A loop phenylalanine, with valine, isoleucine and leucine side chains nearby, marked the site on the target, Coenzyme Q-binding protein COQ10 START domain-containing protein. All structures and binding effects here were computed rather than measured, so experiments might disagree.

Target sequence: MPYVETSIEIAAPARTVYELAKDQERFPQFMPDVESVVIVERRPSSVLARWKTLVEGAPIEWLEEDRFLDDALRIEYALLEGDLDRFEGAWSFVERDGVTCVVLGVDYDFGVPTLAELIGPTLHKKVKENSEMMLAALKEEAERMR

Starting 75-residue minibinder: SPEKMAAKLGGKTFPQGMADVQAQIAEDHKLVEAKMNQRLEAAKGSSEEVREKIRHKIGEALTLHTAVFIGDFLD

The binder's third helix laid L64 against that phenylalanine, target F110, while its second helix ran past target V112, T114 and L118. Each mutant was compared with the reference, meaning the best design so far, initially this starting sequence.

K57→R/L64→E was predicted to impair binding severely. Binder K57 had formed a salt bridge with target D85, and L64 had nestled among target V55, I60, F110 and L123; the mutant could not be placed reliably. Burying a carboxylate there was a plausible cause, although neither mutation was tested alone.

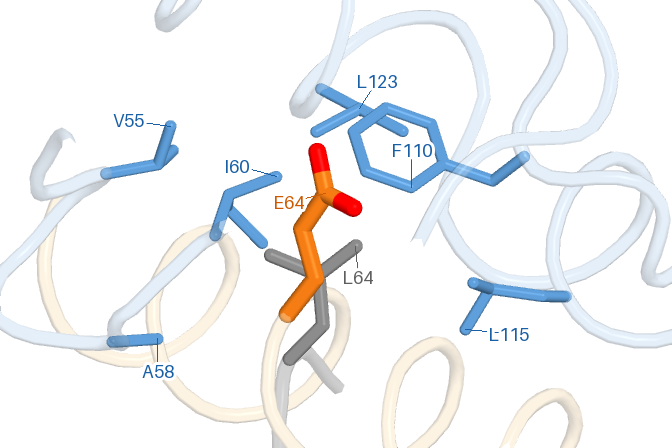
L64→E laid onto the earlier pose near target V55, I60, F110 and L123, with the old side chain gray, the new one orange and target residues blue. Throughout, dashed lines are the polar contacts of just the one model drawn; the discussion ignores those that don't recur across predictions.

F69→M ranked far better and became the reference. Both side chains lay against target I119 from the third helix, so the contacts did not explain the gain. Flexible methionine may have fitted that surface more comfortably than a rigid ring.

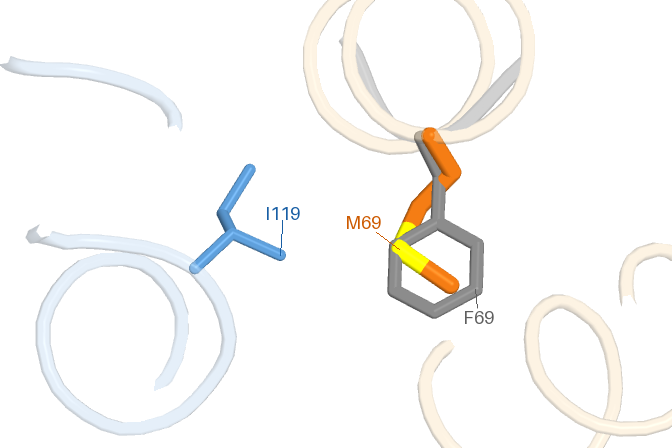
F69→M beside target I119.

With A61→N, predicted affinity fell sharply. The third-helix alanine had rested on target V112, and no dependable binding arrangement emerged with asparagine. There was probably too little room for a larger, polar group.

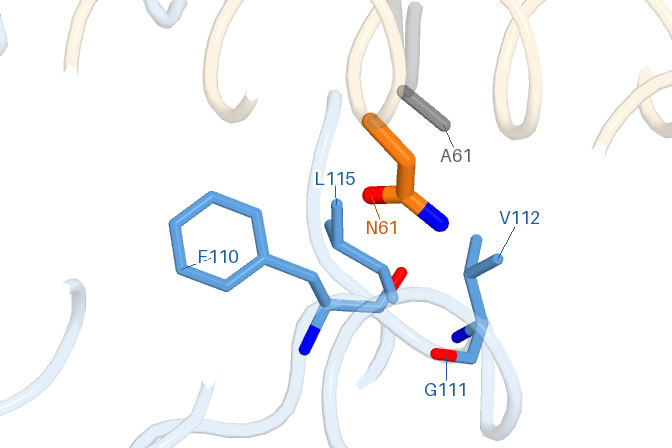
A61→N overlaid on the earlier pose, with target F110, G111, V112 and L115.

K35→E was predicted to be beneficial and was carried forward. On the second helix, lysine had only grazed target T114, whereas glutamate hydrogen-bonded to its backbone and side chain and touched target V112. Binder L31 and I58 gained contacts as V32 and M36 lost theirs. The benefit could have come from the new interactions or from removing lysine.

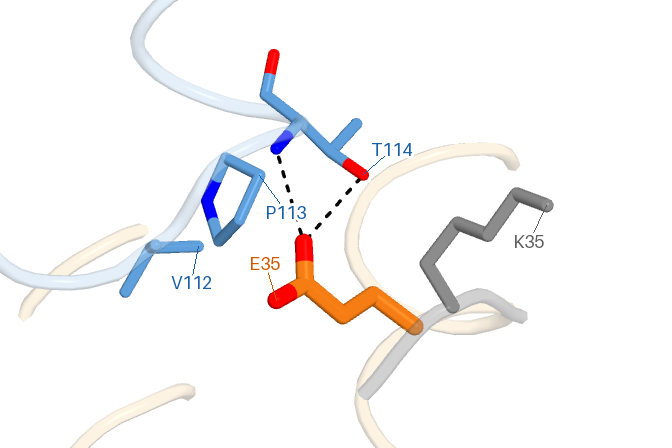
K35→E with target V112, P113 and T114.

The calculation strongly disfavored V32→I. Valine, on the second helix, had skimmed target T114 and L118, while isoleucine pressed against L115 and L118. The extra methyl group may have crowded the interface, a reminder that more contact need not mean a better fit.

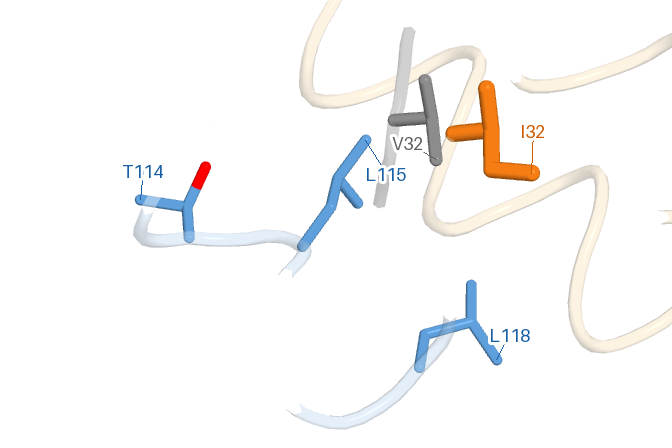
V32→I near target T114, L115 and L118.

A67→D ranked worse. The third-helix alanine had touched target E56; aspartate also reached A58, but binder L64 lost contact with target I60. Placing one carboxylate beside another probably carried an electrostatic cost.

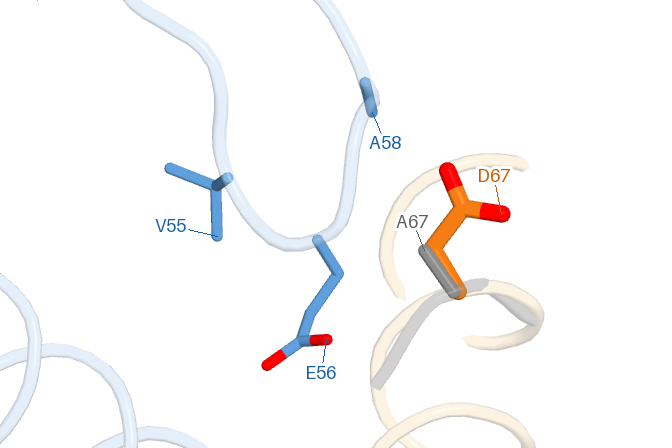
A67→D beside target V55, E56 and A58.

L64→F was predicted to be deleterious. Phenylalanine met the same target residues as leucine (V55, I60, F110 and L123), while binder A67 came away from target E56. The ring may have been too bulky for the helix to settle as before.

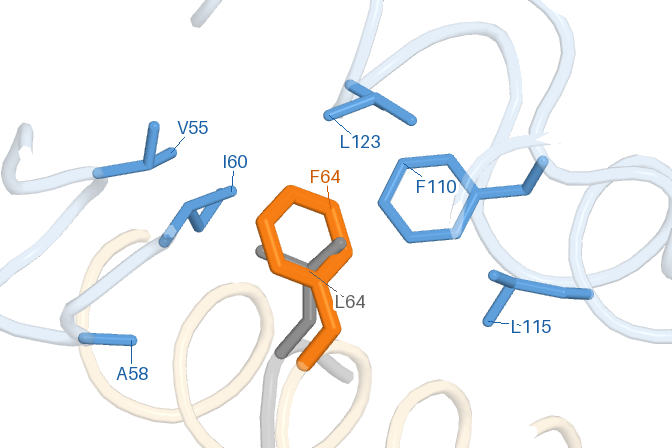
L64→F among target V55, I60, F110 and L123.

V68→I left predicted affinity about the same and was not kept. Valine already reached target I119, T122 and K126 from the third helix, and isoleucine added E56 and L123. This position apparently had room for another methyl group without rewarding it.

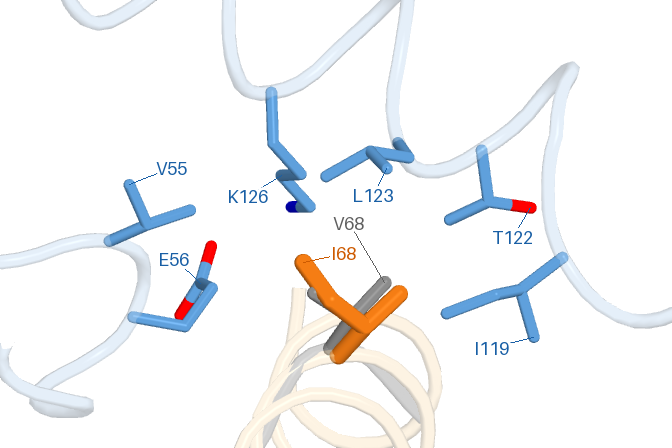
V68→I with target E56, I119, T122, L123 and K126.

V32→I/E35→I ranked far worse. Binder I32 leaned on target T114 and L118, while I35 still touched T114 but could not make glutamate's hydrogen bonds. Since V32→I alone had been strongly disfavored, this mutant said little about the cost of E35→I.

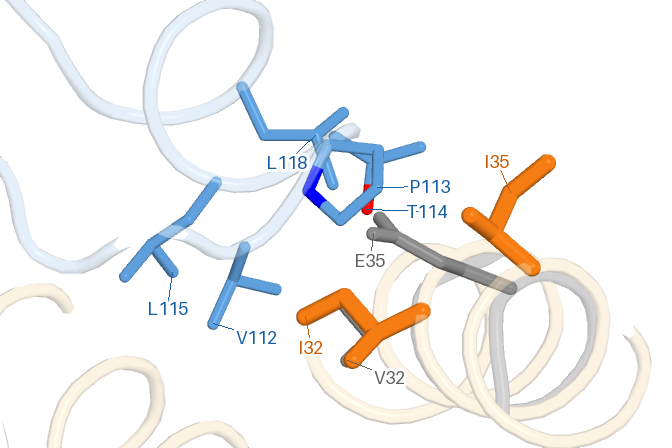
V32→I/E35→I near target V112, T114 and L118.

A19→K was predicted to be neutral, and the reference stood. Neither residue at this second-helix position made lasting contact with the target. A hydrogen bond between binder H56 and target D83 disappeared without an evident penalty.

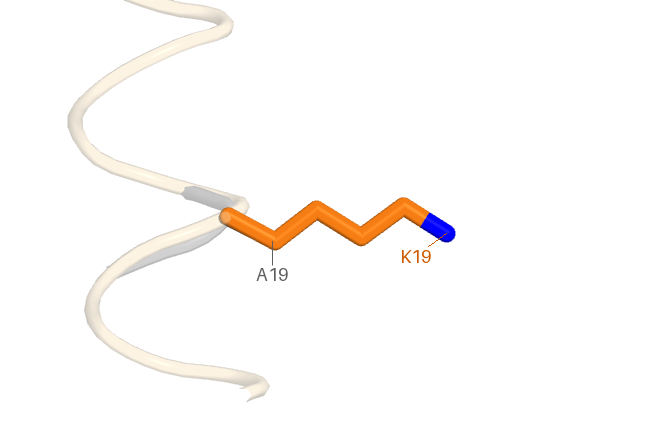
A19→K, with no target residue close enough to draw.

I58→Y/E60→K was predicted to improve binding, and both third-helix mutations entered the reference. Binder E60 had sat near the like-charged target D83; lysine formed a salt bridge with it and hydrogen-bonded to the backbone of target P59. Tyrosine kept isoleucine's contact with target V112. Charge reversal offered an attractive explanation, but the contributions were never separated.

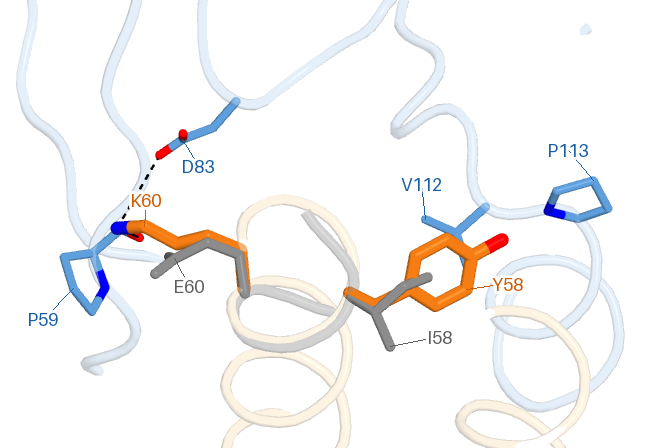
I58→Y/E60→K with target P59, D83, V112 and P113.

Predicted affinity fell with K60→N/D72→F. Asparagine hydrogen-bonded to target D83 but gave up the salt bridge and the bond to P59. Farther along the third helix, phenylalanine retained aspartate's contact with target T122 but lost its salt bridge to K125. Either missing charge pair could have mattered, as could the reduced packing of binder L31 and V68.

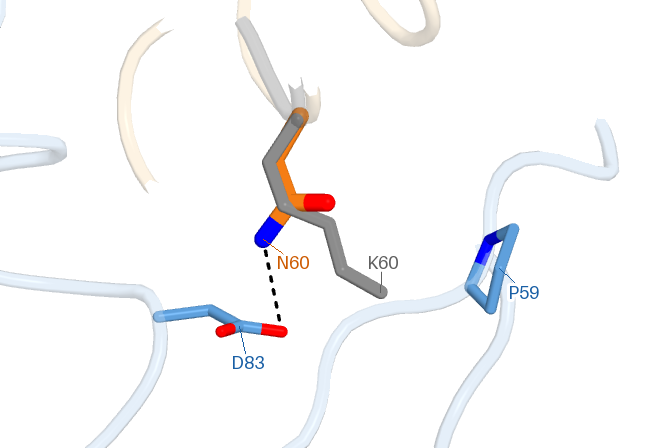
K60→N beside target P59 and D83.

L31→M/E35→A ranked level with the reference and was not adopted. Methionine took over leucine's contact with target L118. Alanine still touched target T114 without glutamate's hydrogen bonds, and binder R39 lost its bond to the backbone of target G111. Those bonds therefore seemed dispensable, unless methionine compensated for them.

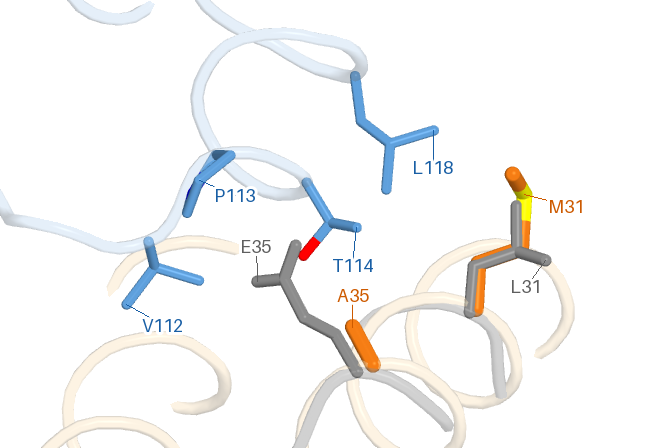
L31→M/E35→A with target V112, P113, T114 and L118.

The calculation was indifferent to G71→A, so glycine stayed. Near the end of the third helix, it had scarcely reached target E56 and K126. Alanine settled against E56 and binder T63 met target A58, while binder D75 lost its salt bridge to target K126. These changes may have offset each other.

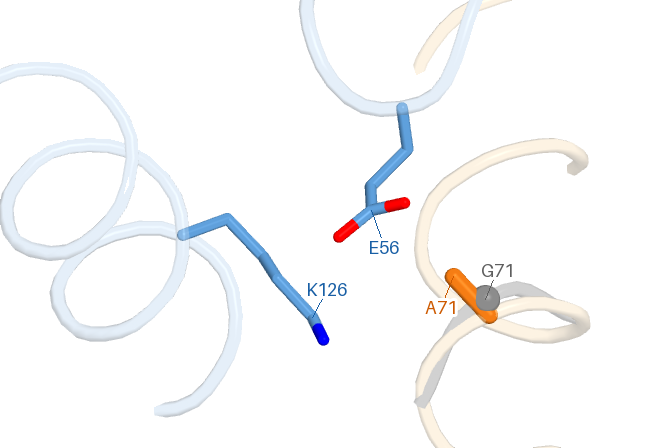
G71→A near target E56 and K126.

V32→A/L64→V was predicted to impair binding. Binder A32 rested on target T114, which valine had only brushed. Binder L64 had contacted target V55, A58, F110 and L123, whereas the shorter V64 met I60 and F110. With both side chains trimmed, this mutant alone could not show which was responsible.

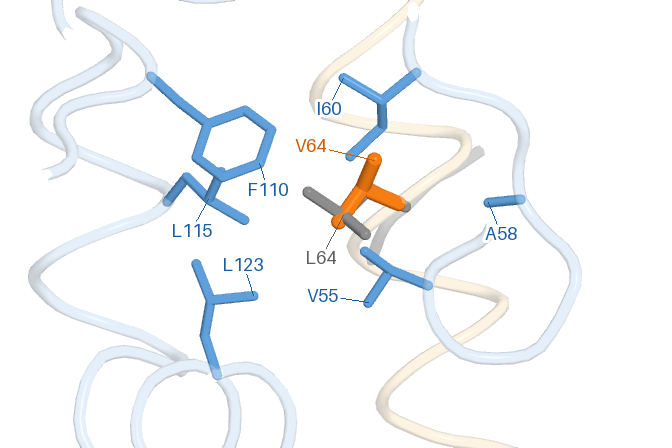
L64→V in the double mutant, with target V55, A58, I60, F110 and L123.

M18→W made no appreciable difference to predicted affinity and was left out. Like methionine, tryptophan had no persistent target contact from this part of the second helix, so its large ring presumably had nothing to grip.

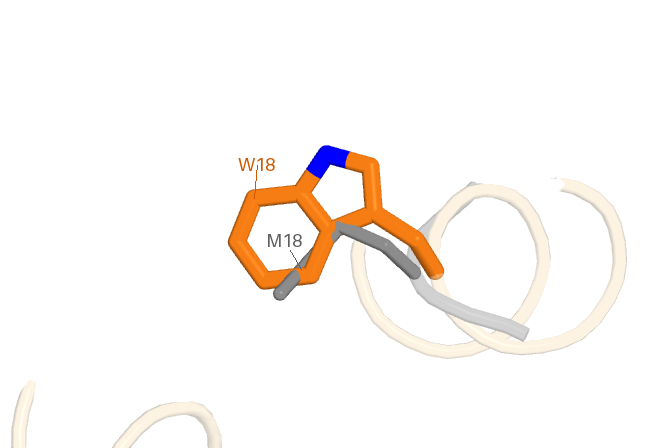
M18→W, with no target residue within drawing range.

L64→V alone was predicted to be neutral, leaving the reference unchanged. Valine held on to target F110 but let go of V55, A58 and L123, while binder K60 picked up target I60. This tolerance suggested that the earlier double mutant's penalty came from V32→A, by itself or in combination with the shorter side chain at position 64.

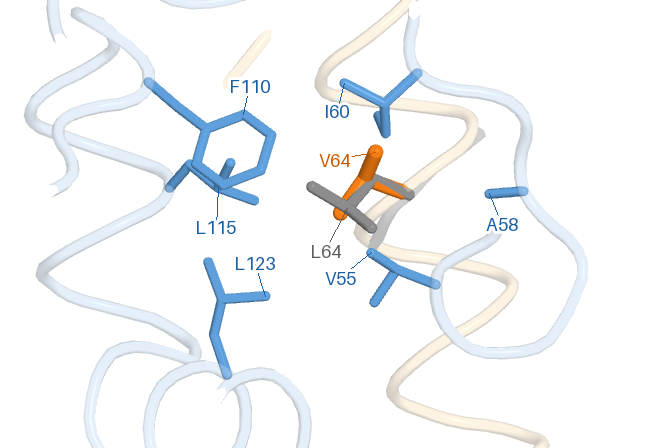
L64→V alone, with target V55, A58, I60, F110 and L123.

The best design overall carried K35→E/I58→Y/E60→K/F69→M. It ranked far better than the start, and its interface was predicted with confidence.

Final sequence: SPEKMAAKLGGKTFPQGMADVQAQIAEDHKLVEAEMNQRLEAAKGSSEEVREKIRHKYGKALTLHTAVMIGDFLD

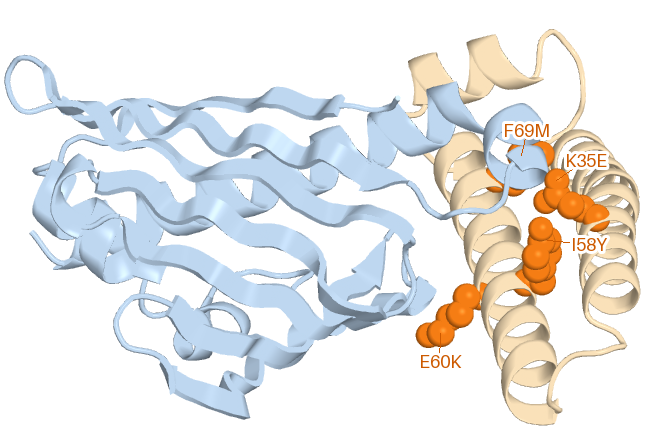
The final complex, with the target pale blue, the binder pale orange and side chains that differ from the start as orange spheres.

For this target, the predictions favored a closely fitted hydrophobic face on the binder's third helix. That meant a small alanine at 61 against target V112, leucine or valine at 64 against F110, valine or isoleucine at 68 against I119 and T122, and methionine rather than phenylalanine at 69 against I119. On the second helix, valine was preferred at 32 despite its light contact. Glutamate outranked lysine at 35, facing target T114, though alanine was tolerated there alongside L31→M.

Around that face, the favored design paired opposite charges: binder K57 with target D85, binder K60 (introduced together with Y58) with target D83, and binder D72 with target K125. The predictions argued against asparagine at binder position 61, extra bulk at 32 or 64, an acid at 67 beside target E56 and, with less certainty, a buried charge at 64 or the loss of the charge pairs at 60 and 72.